Student: The target is a YlxR domain-containing protein from Lactobacillales, and its site lies mainly along a helix near the C-terminus. The binder is a 94-residue minibinder.

Target sequence: MAQRKIPMRKDIVTGEMVPKKELVRVVKNKEGEVSIDPSGKKSGRGAYIHLNVDVAKKAKVDKTFDKTFGISISDDFYDELIAYVDHQVERAKLFGNGK

Starting binder: MEKEIKELRELKKKYKKKIRSRLKKLRKAKTPKEKKERKFKAYEALFFMQIKGMQYKRKLARMGANEEAKKALEEYKKAIEELEKEVEREIAAN

Modelled complex:
Amino acid sequence: MAQRKIPMRKDIVTGEMVPKKELVRVVKNKEGEVSIDPSGKKSGRGAYIHLNVDVAKKAKVDKTFDKTFGISISDDFYDELIAYVDHQVERAKLFGNGK
Amino acid sequence: MEKEIKELRELKKKYKKKIRSRLKKLRKAKTPKEKKERKFKAYEALFFMQIKGMQYKRKLARMGANEEAKKALEEYKKAIEELEKEVEREIAAN
Repeated sequence: MAQRKIPMRKDIVTGEMVPKKELVRVVKNKEGEVSIDPSGKKSGRGAYIHLNVDVAKKAKVDKTFDKTFGISISDDFYDELIAYVDHQVERAKLFGNGK
Repeated sequence: MEKEIKELRELKKKYKKKIRSRLKKLRKAKTPKEKKERKFKAYEALFFMQIKGMQYKRKLARMGANEEAKKALEEYKKAIEELEKEVEREIAAN
């Protein structure tokens, strides 16, 4: 598996380049609605963070997606994101990435 | 708003059925691998039930949740609490 064949995206919280498979995509659609995009196929402007609970928590504290998307995002969305990341980290421990 | 309340109450029913079905499969697991996987699937159904609850709570709040909406959200939360206890009991037994 060559690194040149693996898409890389910037984790907007840490600034590190991370393989796309280890990232969570958050998307802002044309209506300004923000959602988690597990498939990577949702239309809109995407931003990525590492699949890591501490990174997701830091995004909430710093309002990283608010700054990136130029909008106000509710604490409820950040709480959903943290819960989703926590679940996906546990899933990866049991089944590996990609399931 | 009546549509969203109906959807939430239907979702509650669907998750109760789904989780209990997965607990039935857990009770029938024969190998340690099957047990591990079926335990996770039961927890996963609870997790997505909670996520849907958060999404509906946010949506109803934006719409100006009335008393029936607040009641439906509380019913959903109590169903989650009940199902959490059911899942924990089955996991401890298997």

How do they meet?

Tutor: The binder's second helix lies against a target surface running from acidic Asp76, Asp79 and Glu80, past Ala83, Tyr84 and His87, to Arg91, Leu94 and Phe95. All structures and outcomes here are computed, so they are plausible predictions that no measurement has verified. Each candidate is made from the best design so far, the baseline, and compared with it.

Student: What do the binder mutations Glu37Met + Ile51Met do?

Tutor: The modelled interface is essentially unchanged, so the baseline stays. Met37 touches target Phe95 as the glutamate does, and Met51 takes over the isoleucine's contact with target Glu80. Flexible methionine seems to fill both places without adding much.

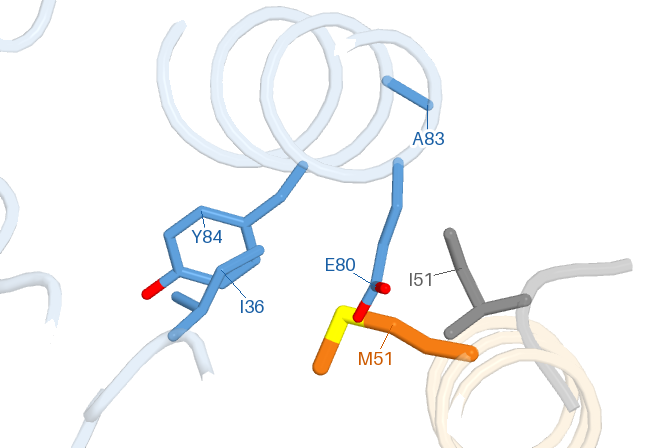
Ile51Met near target Ile36, Glu80, Ala83 and Tyr84, with the old side chain gray, the new one orange and target residues blue. In every panel, a dashed line is a polar contact in that particular model; the text goes by what most predictions agree on, which may be fewer bonds.

Student: What about Phe40Glu + Met54Tyr?

Tutor: That pair is computed to be strongly unfavorable. In the baseline, Phe40 nestles among target His87, Arg91, Leu94 and Phe95, while Met54 lies against target Asp79 and Glu80. The candidate cannot be placed reliably, so its new contacts are unknown. Putting a charge where a ring covers nonpolar surface is probably costly, but Tyr54 could also contribute.

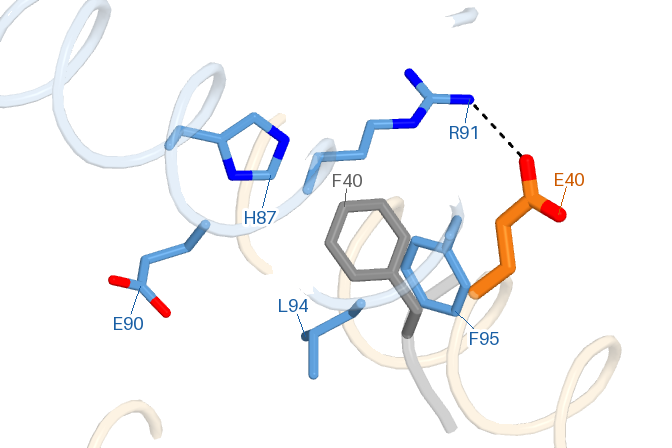
Phe40Glu with target His87, Glu90, Arg91, Leu94 and Phe95.

Student: How does Glu37Trp + Glu44Leu fare?

Tutor: It is predicted to impair binding severely, leaving no dependable arrangement of the complex. Binder Glu44 hydrogen-bonds to target His87 and forms a salt bridge with Arg91, and leucine can do neither. Tryptophan also adds bulk beside target Phe95, so the two effects cannot be separated.

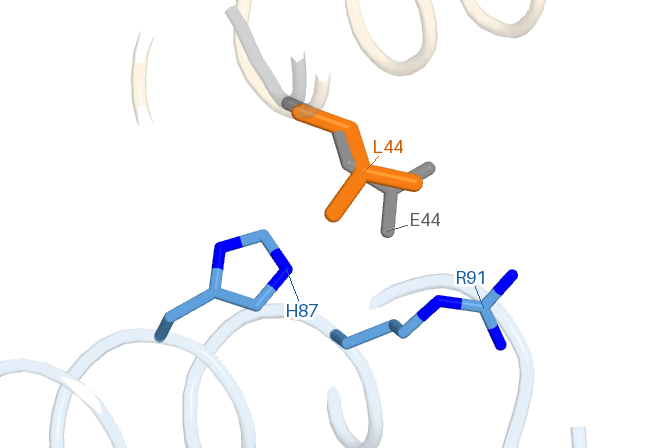
Glu44Leu laid onto the baseline pose, with target His87 and Arg91.

Student: And Phe47Leu + Arg58Met?

Tutor: The computed effect is about neutral, and neither mutation is kept. Phe47 touches target Ala83, Tyr84 and His87, whereas the smaller leucine loses Ala83. Arg58 hydrogen-bonds to the backbone of target Asp76 and pairs with Glu80, whereas Met58 only grazes target Val34. The binder shifts, bringing its Phe48, Met54 and Gln55 against target Pro38, Asp76 and Ser35, respectively, while Gln55 loses its hydrogen bond to Glu80. The new contacts may offset the losses.

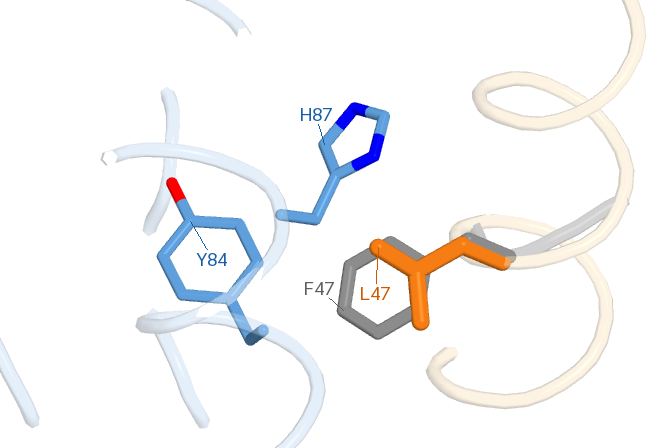
Phe47Leu with target Tyr84 and His87, the old binder laid onto the new pose.

Student: What happens with Tyr43Lys + Ile51Leu?

Tutor: The modelled interface improves, and this candidate becomes the baseline. Neither tyrosine nor lysine at position 43 holds a steady target contact, and Leu51 touches target Glu80 just as isoleucine does. Elsewhere, binder Arg62 gains a salt bridge to target Glu33, while binder Arg58 stops resting against target Asp76. A small adjustment may allow the new charge pair, though neither mutation can be credited individually.

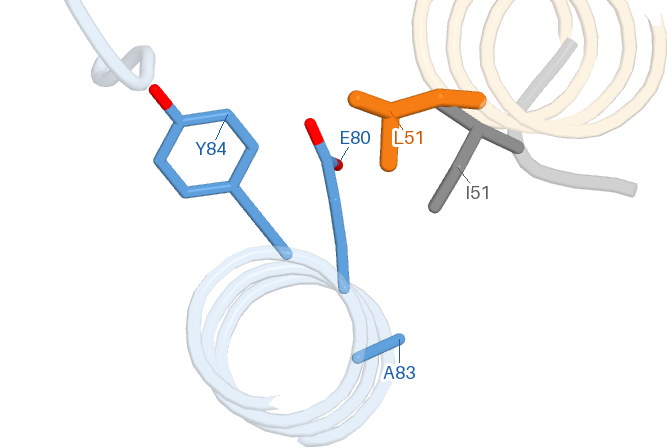
Ile51Leu with target Glu80, Ala83 and Tyr84.

Student: From there, what does Lys41Thr + Glu44Thr do?

Tutor: The modelled interface deteriorates sharply, and the binder's position becomes uncertain. Lys41 touches target Phe95 but sits near the like charge of Arg91, so threonine might ease some repulsion. At position 44, however, threonine is uncharged and probably too short to replace glutamate's bonds to target His87 and Arg91.

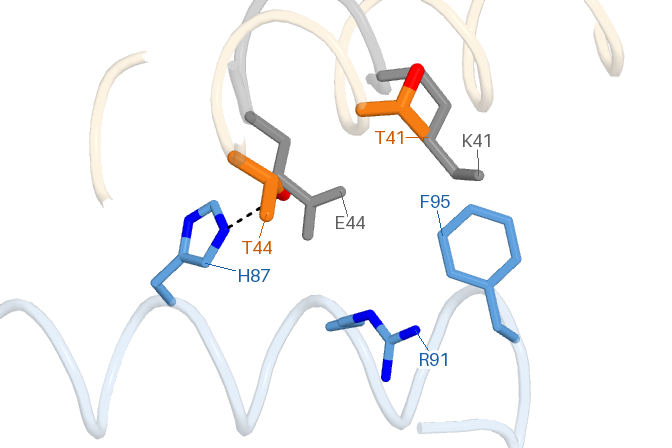
Lys41Thr + Glu44Thr with target His87, Arg91 and Phe95.

Student: How about Phe47Lys + Phe48Gln?

Tutor: This is computed to be highly unfavorable, with no trustworthy placement. In the baseline, both phenylalanines lie against target Tyr84 and His87, and Phe47 also reaches Ala83. Flexible, polar side chains presumably make poor substitutes in that aromatic cluster.

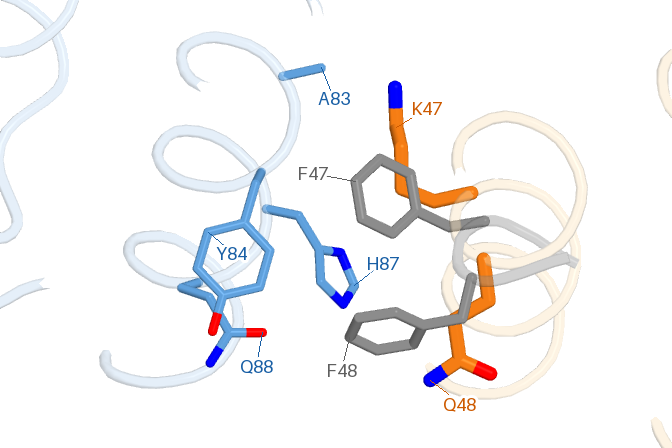
Phe47Lys + Phe48Gln with target Ala83, Tyr84, His87 and Gln88.

Student: What is the prediction for Phe40Tyr + Leu51Phe?

Tutor: Together they are predicted to impair binding greatly. Tyrosine adds a hydroxyl to the ring lodged among target His87, Arg91, Leu94 and Phe95, and phenylalanine puts a larger, rigid group by target Glu80. Either could crowd the interface, but no reliable complex emerges to show which.

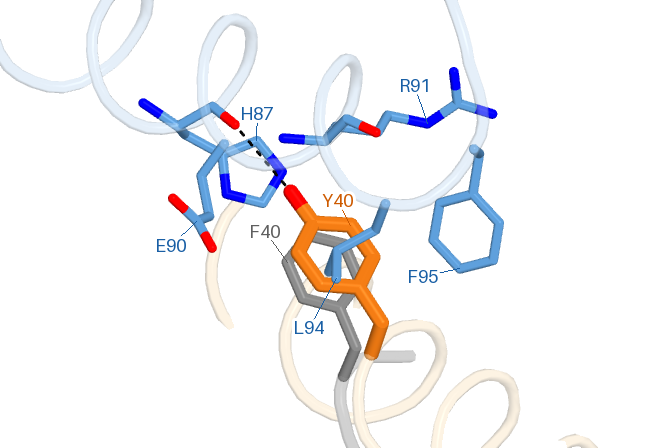
Phe40Tyr with target His87, Glu90, Arg91, Leu94 and Phe95.

Student: And Phe47Tyr alone?

Tutor: The modelled interface deteriorates drastically, and the binder has no settled position. The only addition is a hydroxyl on the ring that meets target Ala83, Tyr84 and His87. That spot may lack either room for it or a hydrogen-bond partner to repay its removal from water.

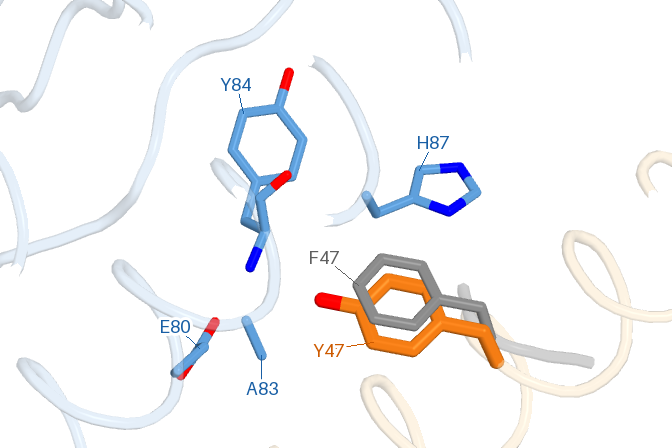
Phe47Tyr with target Glu80, Ala83, Tyr84 and His87.

Student: What comes of Lys41Arg + Phe48Asp?

Tutor: The pair is computed to be very unfavorable, and its contacts cannot be assigned. Arginine keeps a positive charge near target Arg91, while aspartate replaces the ring against target Tyr84 and His87 with a short, charged group. Lost packing is a plausible cause, although the larger arginine may matter too.

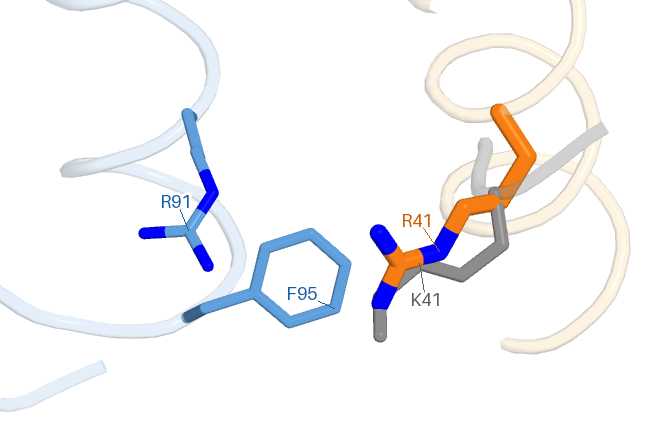
Lys41Arg with target Arg91 and Phe95.

Student: How does Glu37Lys + Phe47Ile compare?

Tutor: It is predicted to impair binding heavily, with no convincing fit. Position 37, which touches target Phe95, reverses its charge. Isoleucine branches close to the backbone and may fit target Ala83, Tyr84 and His87 poorly. Since leucine is tolerated at 47 in an earlier pair, simply losing the ring is an incomplete explanation.

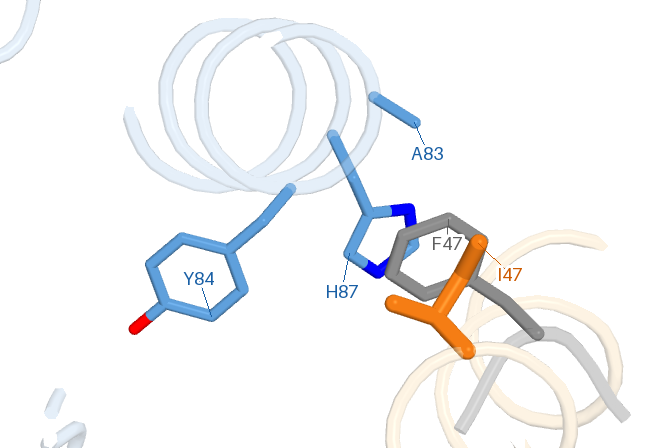
Phe47Ile with target Ala83, Tyr84 and His87.

Student: What does Glu44Ile do by itself?

Tutor: It is computed to be strongly unfavorable, enough to leave the complex undefined. Isoleucine offers neither the hydrogen bond to target His87 nor the salt bridge to Arg91. This isolates position 44 and suggests that its carboxylate matters, consistent with the leucine and threonine candidates.

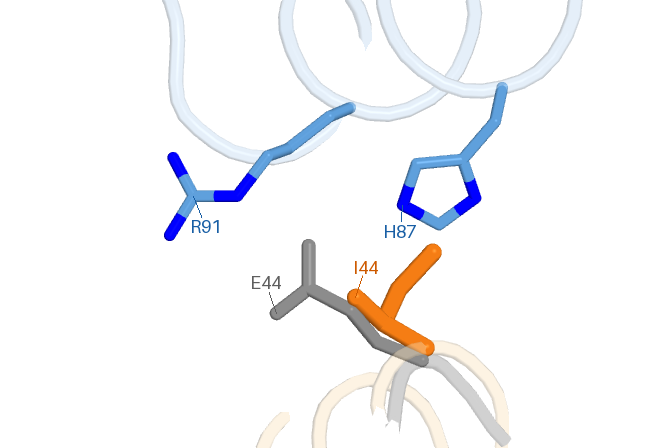
Glu44Ile laid onto the baseline pose, with target His87 and Arg91.

Student: And Phe47Ser?

Tutor: The modelled interface deteriorates severely, and no clear binding arrangement remains. Small, polar serine probably leaves target Ala83, Tyr84 and His87 uncovered. Taken with tyrosine, it suggests that this position is sensitive to both size and polarity.

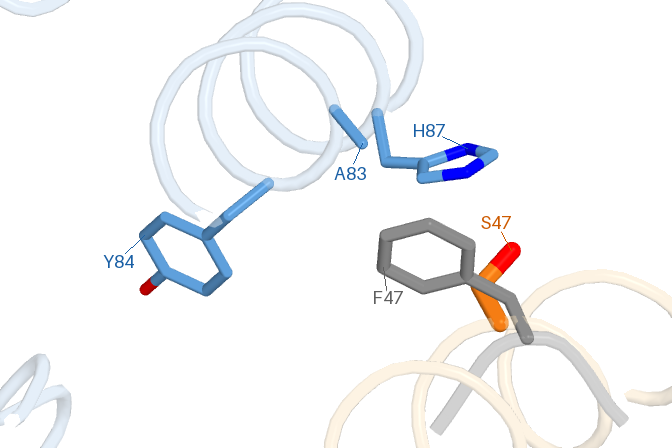
Phe47Ser with target Ala83, Tyr84 and His87.

Student: What about Leu23Phe + Ile91Val?

Tutor: These mutations are predicted to improve binding, and both enter the baseline. Binder position 23 is in the first helix and binder position 91 in the third, and neither steadily touches the target before or after. The contacts don't explain the gain, though altered packing within the binder is a possibility.

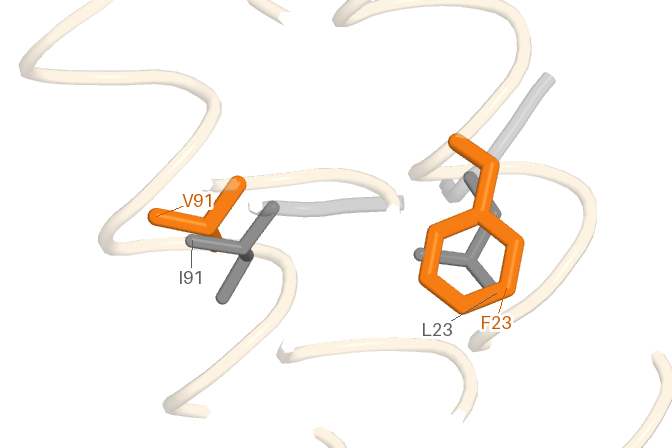
Leu23Phe + Ile91Val, with no target residue close enough to be drawn.

Student: What happens with Phe40Tyr + Arg58Ala?

Tutor: That combination is computed to be highly unfavorable, and the binder cannot be positioned with confidence. In this baseline, Arg58 touches target Phe77 and forms a salt bridge with Glu80, which alanine cannot reproduce. Phe40 meets target Glu90 as well as its earlier partners. Both candidates containing Tyr40 fare badly, which casts suspicion on the hydroxyl, but each carries another mutation.

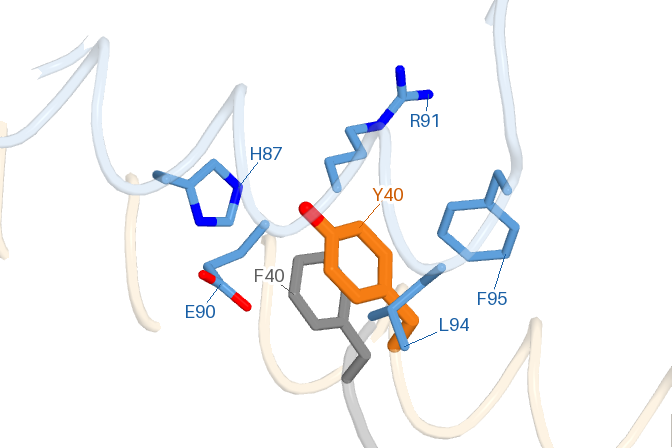
Phe40Tyr beside target His87, Glu90, Arg91, Leu94 and Phe95.

Student: How does Gly53Ala fare?

Tutor: It is computed to be favorable and is carried forward. Neither residue makes a lasting target contact, but the neighboring binder Met54 gains one with target Asp79. Alanine favors helices more than glycine does, so it may steady the helix that carries the interface.

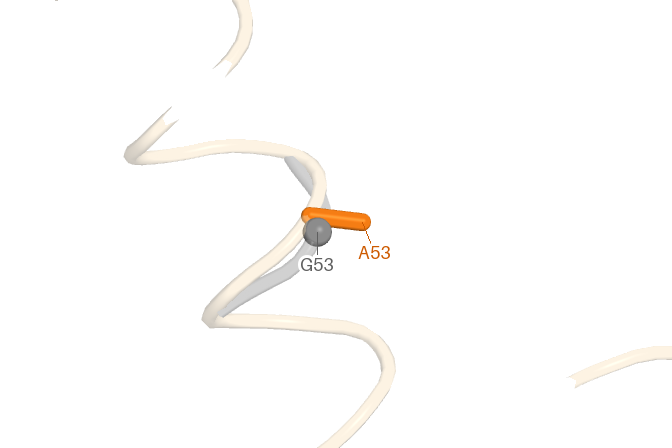
Gly53Ala, with no target residue close enough to be drawn.

Student: And Phe48Asn?

Tutor: The modelled interface deteriorates, so Phe48 stays. Its ring rests against target Tyr84 and His87, whereas asparagine finds no steady partner. Binder Leu51 also loses its contact with Tyr84, suggesting that the ring supports the packing around it.

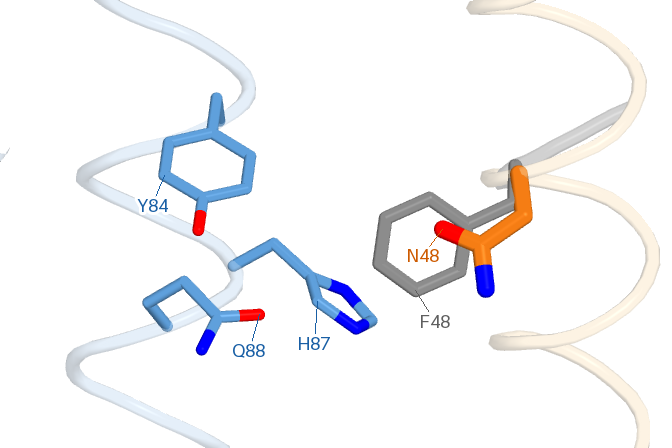
Phe48Asn with target Tyr84, His87 and Gln88.

Student: Which design is best overall?

Tutor: The one carrying Leu23Phe + Tyr43Lys + Ile51Leu + Gly53Ala + Ile91Val. It is computed to be far more favorable than the start, and its interface is predicted with confidence.

Final binder: MEKEIKELRELKKKYKKKIRSRFKKLRKAKTPKEKKERKFKAKEALFFMQLKAMQYKRKLARMGANEEAKKALEEYKKAIEELEKEVEREVAAN

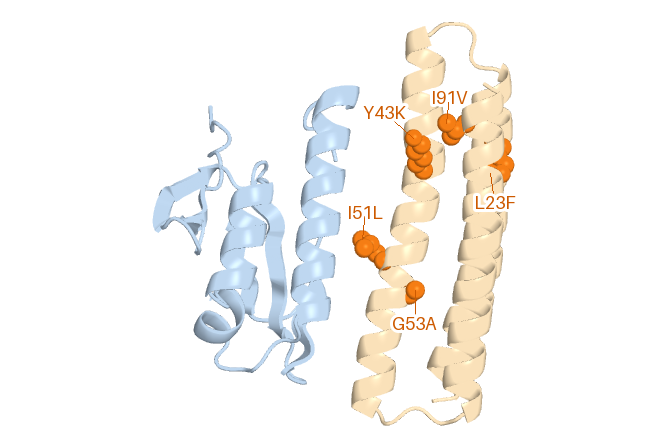
The whole final complex, with the target pale blue, the binder pale orange and side chains that differ from the start as orange spheres.

Student: So what does this target want from a binder?

Tutor: The predictions favor a helix that combines nonpolar rings with well-placed charges. Binder Phe40 covers the target patch from His87 to Phe95, while Phe47 and Phe48 meet target Tyr84 and His87. Between them, Glu44 supplies a carboxylate for target His87 and Arg91. Single mutations support keeping Glu44, Phe47 and Phe48, whereas the case for Phe40 rests on pairs.

Further along, binder Leu51 touches target Tyr84, Met54 lies against Asp79 and Glu80, and Gln55 hydrogen-bonds to Glu80. Binder Arg58 and Arg62 offer positive charges to target Glu80 and Glu33, respectively, although neither is tested alone. Binder positions 37 and 51 appear to tolerate methionine.

The predictions argue against replacing Glu44 with an uncharged residue, or putting polar groups at 47 or 48, even tyrosine's hydroxyl at 47. They also suggest caution with charge or a hydroxyl at 40. They favor preserving those central side chains and making changes around and behind them, such as alanine in place of glycine within the binding helix.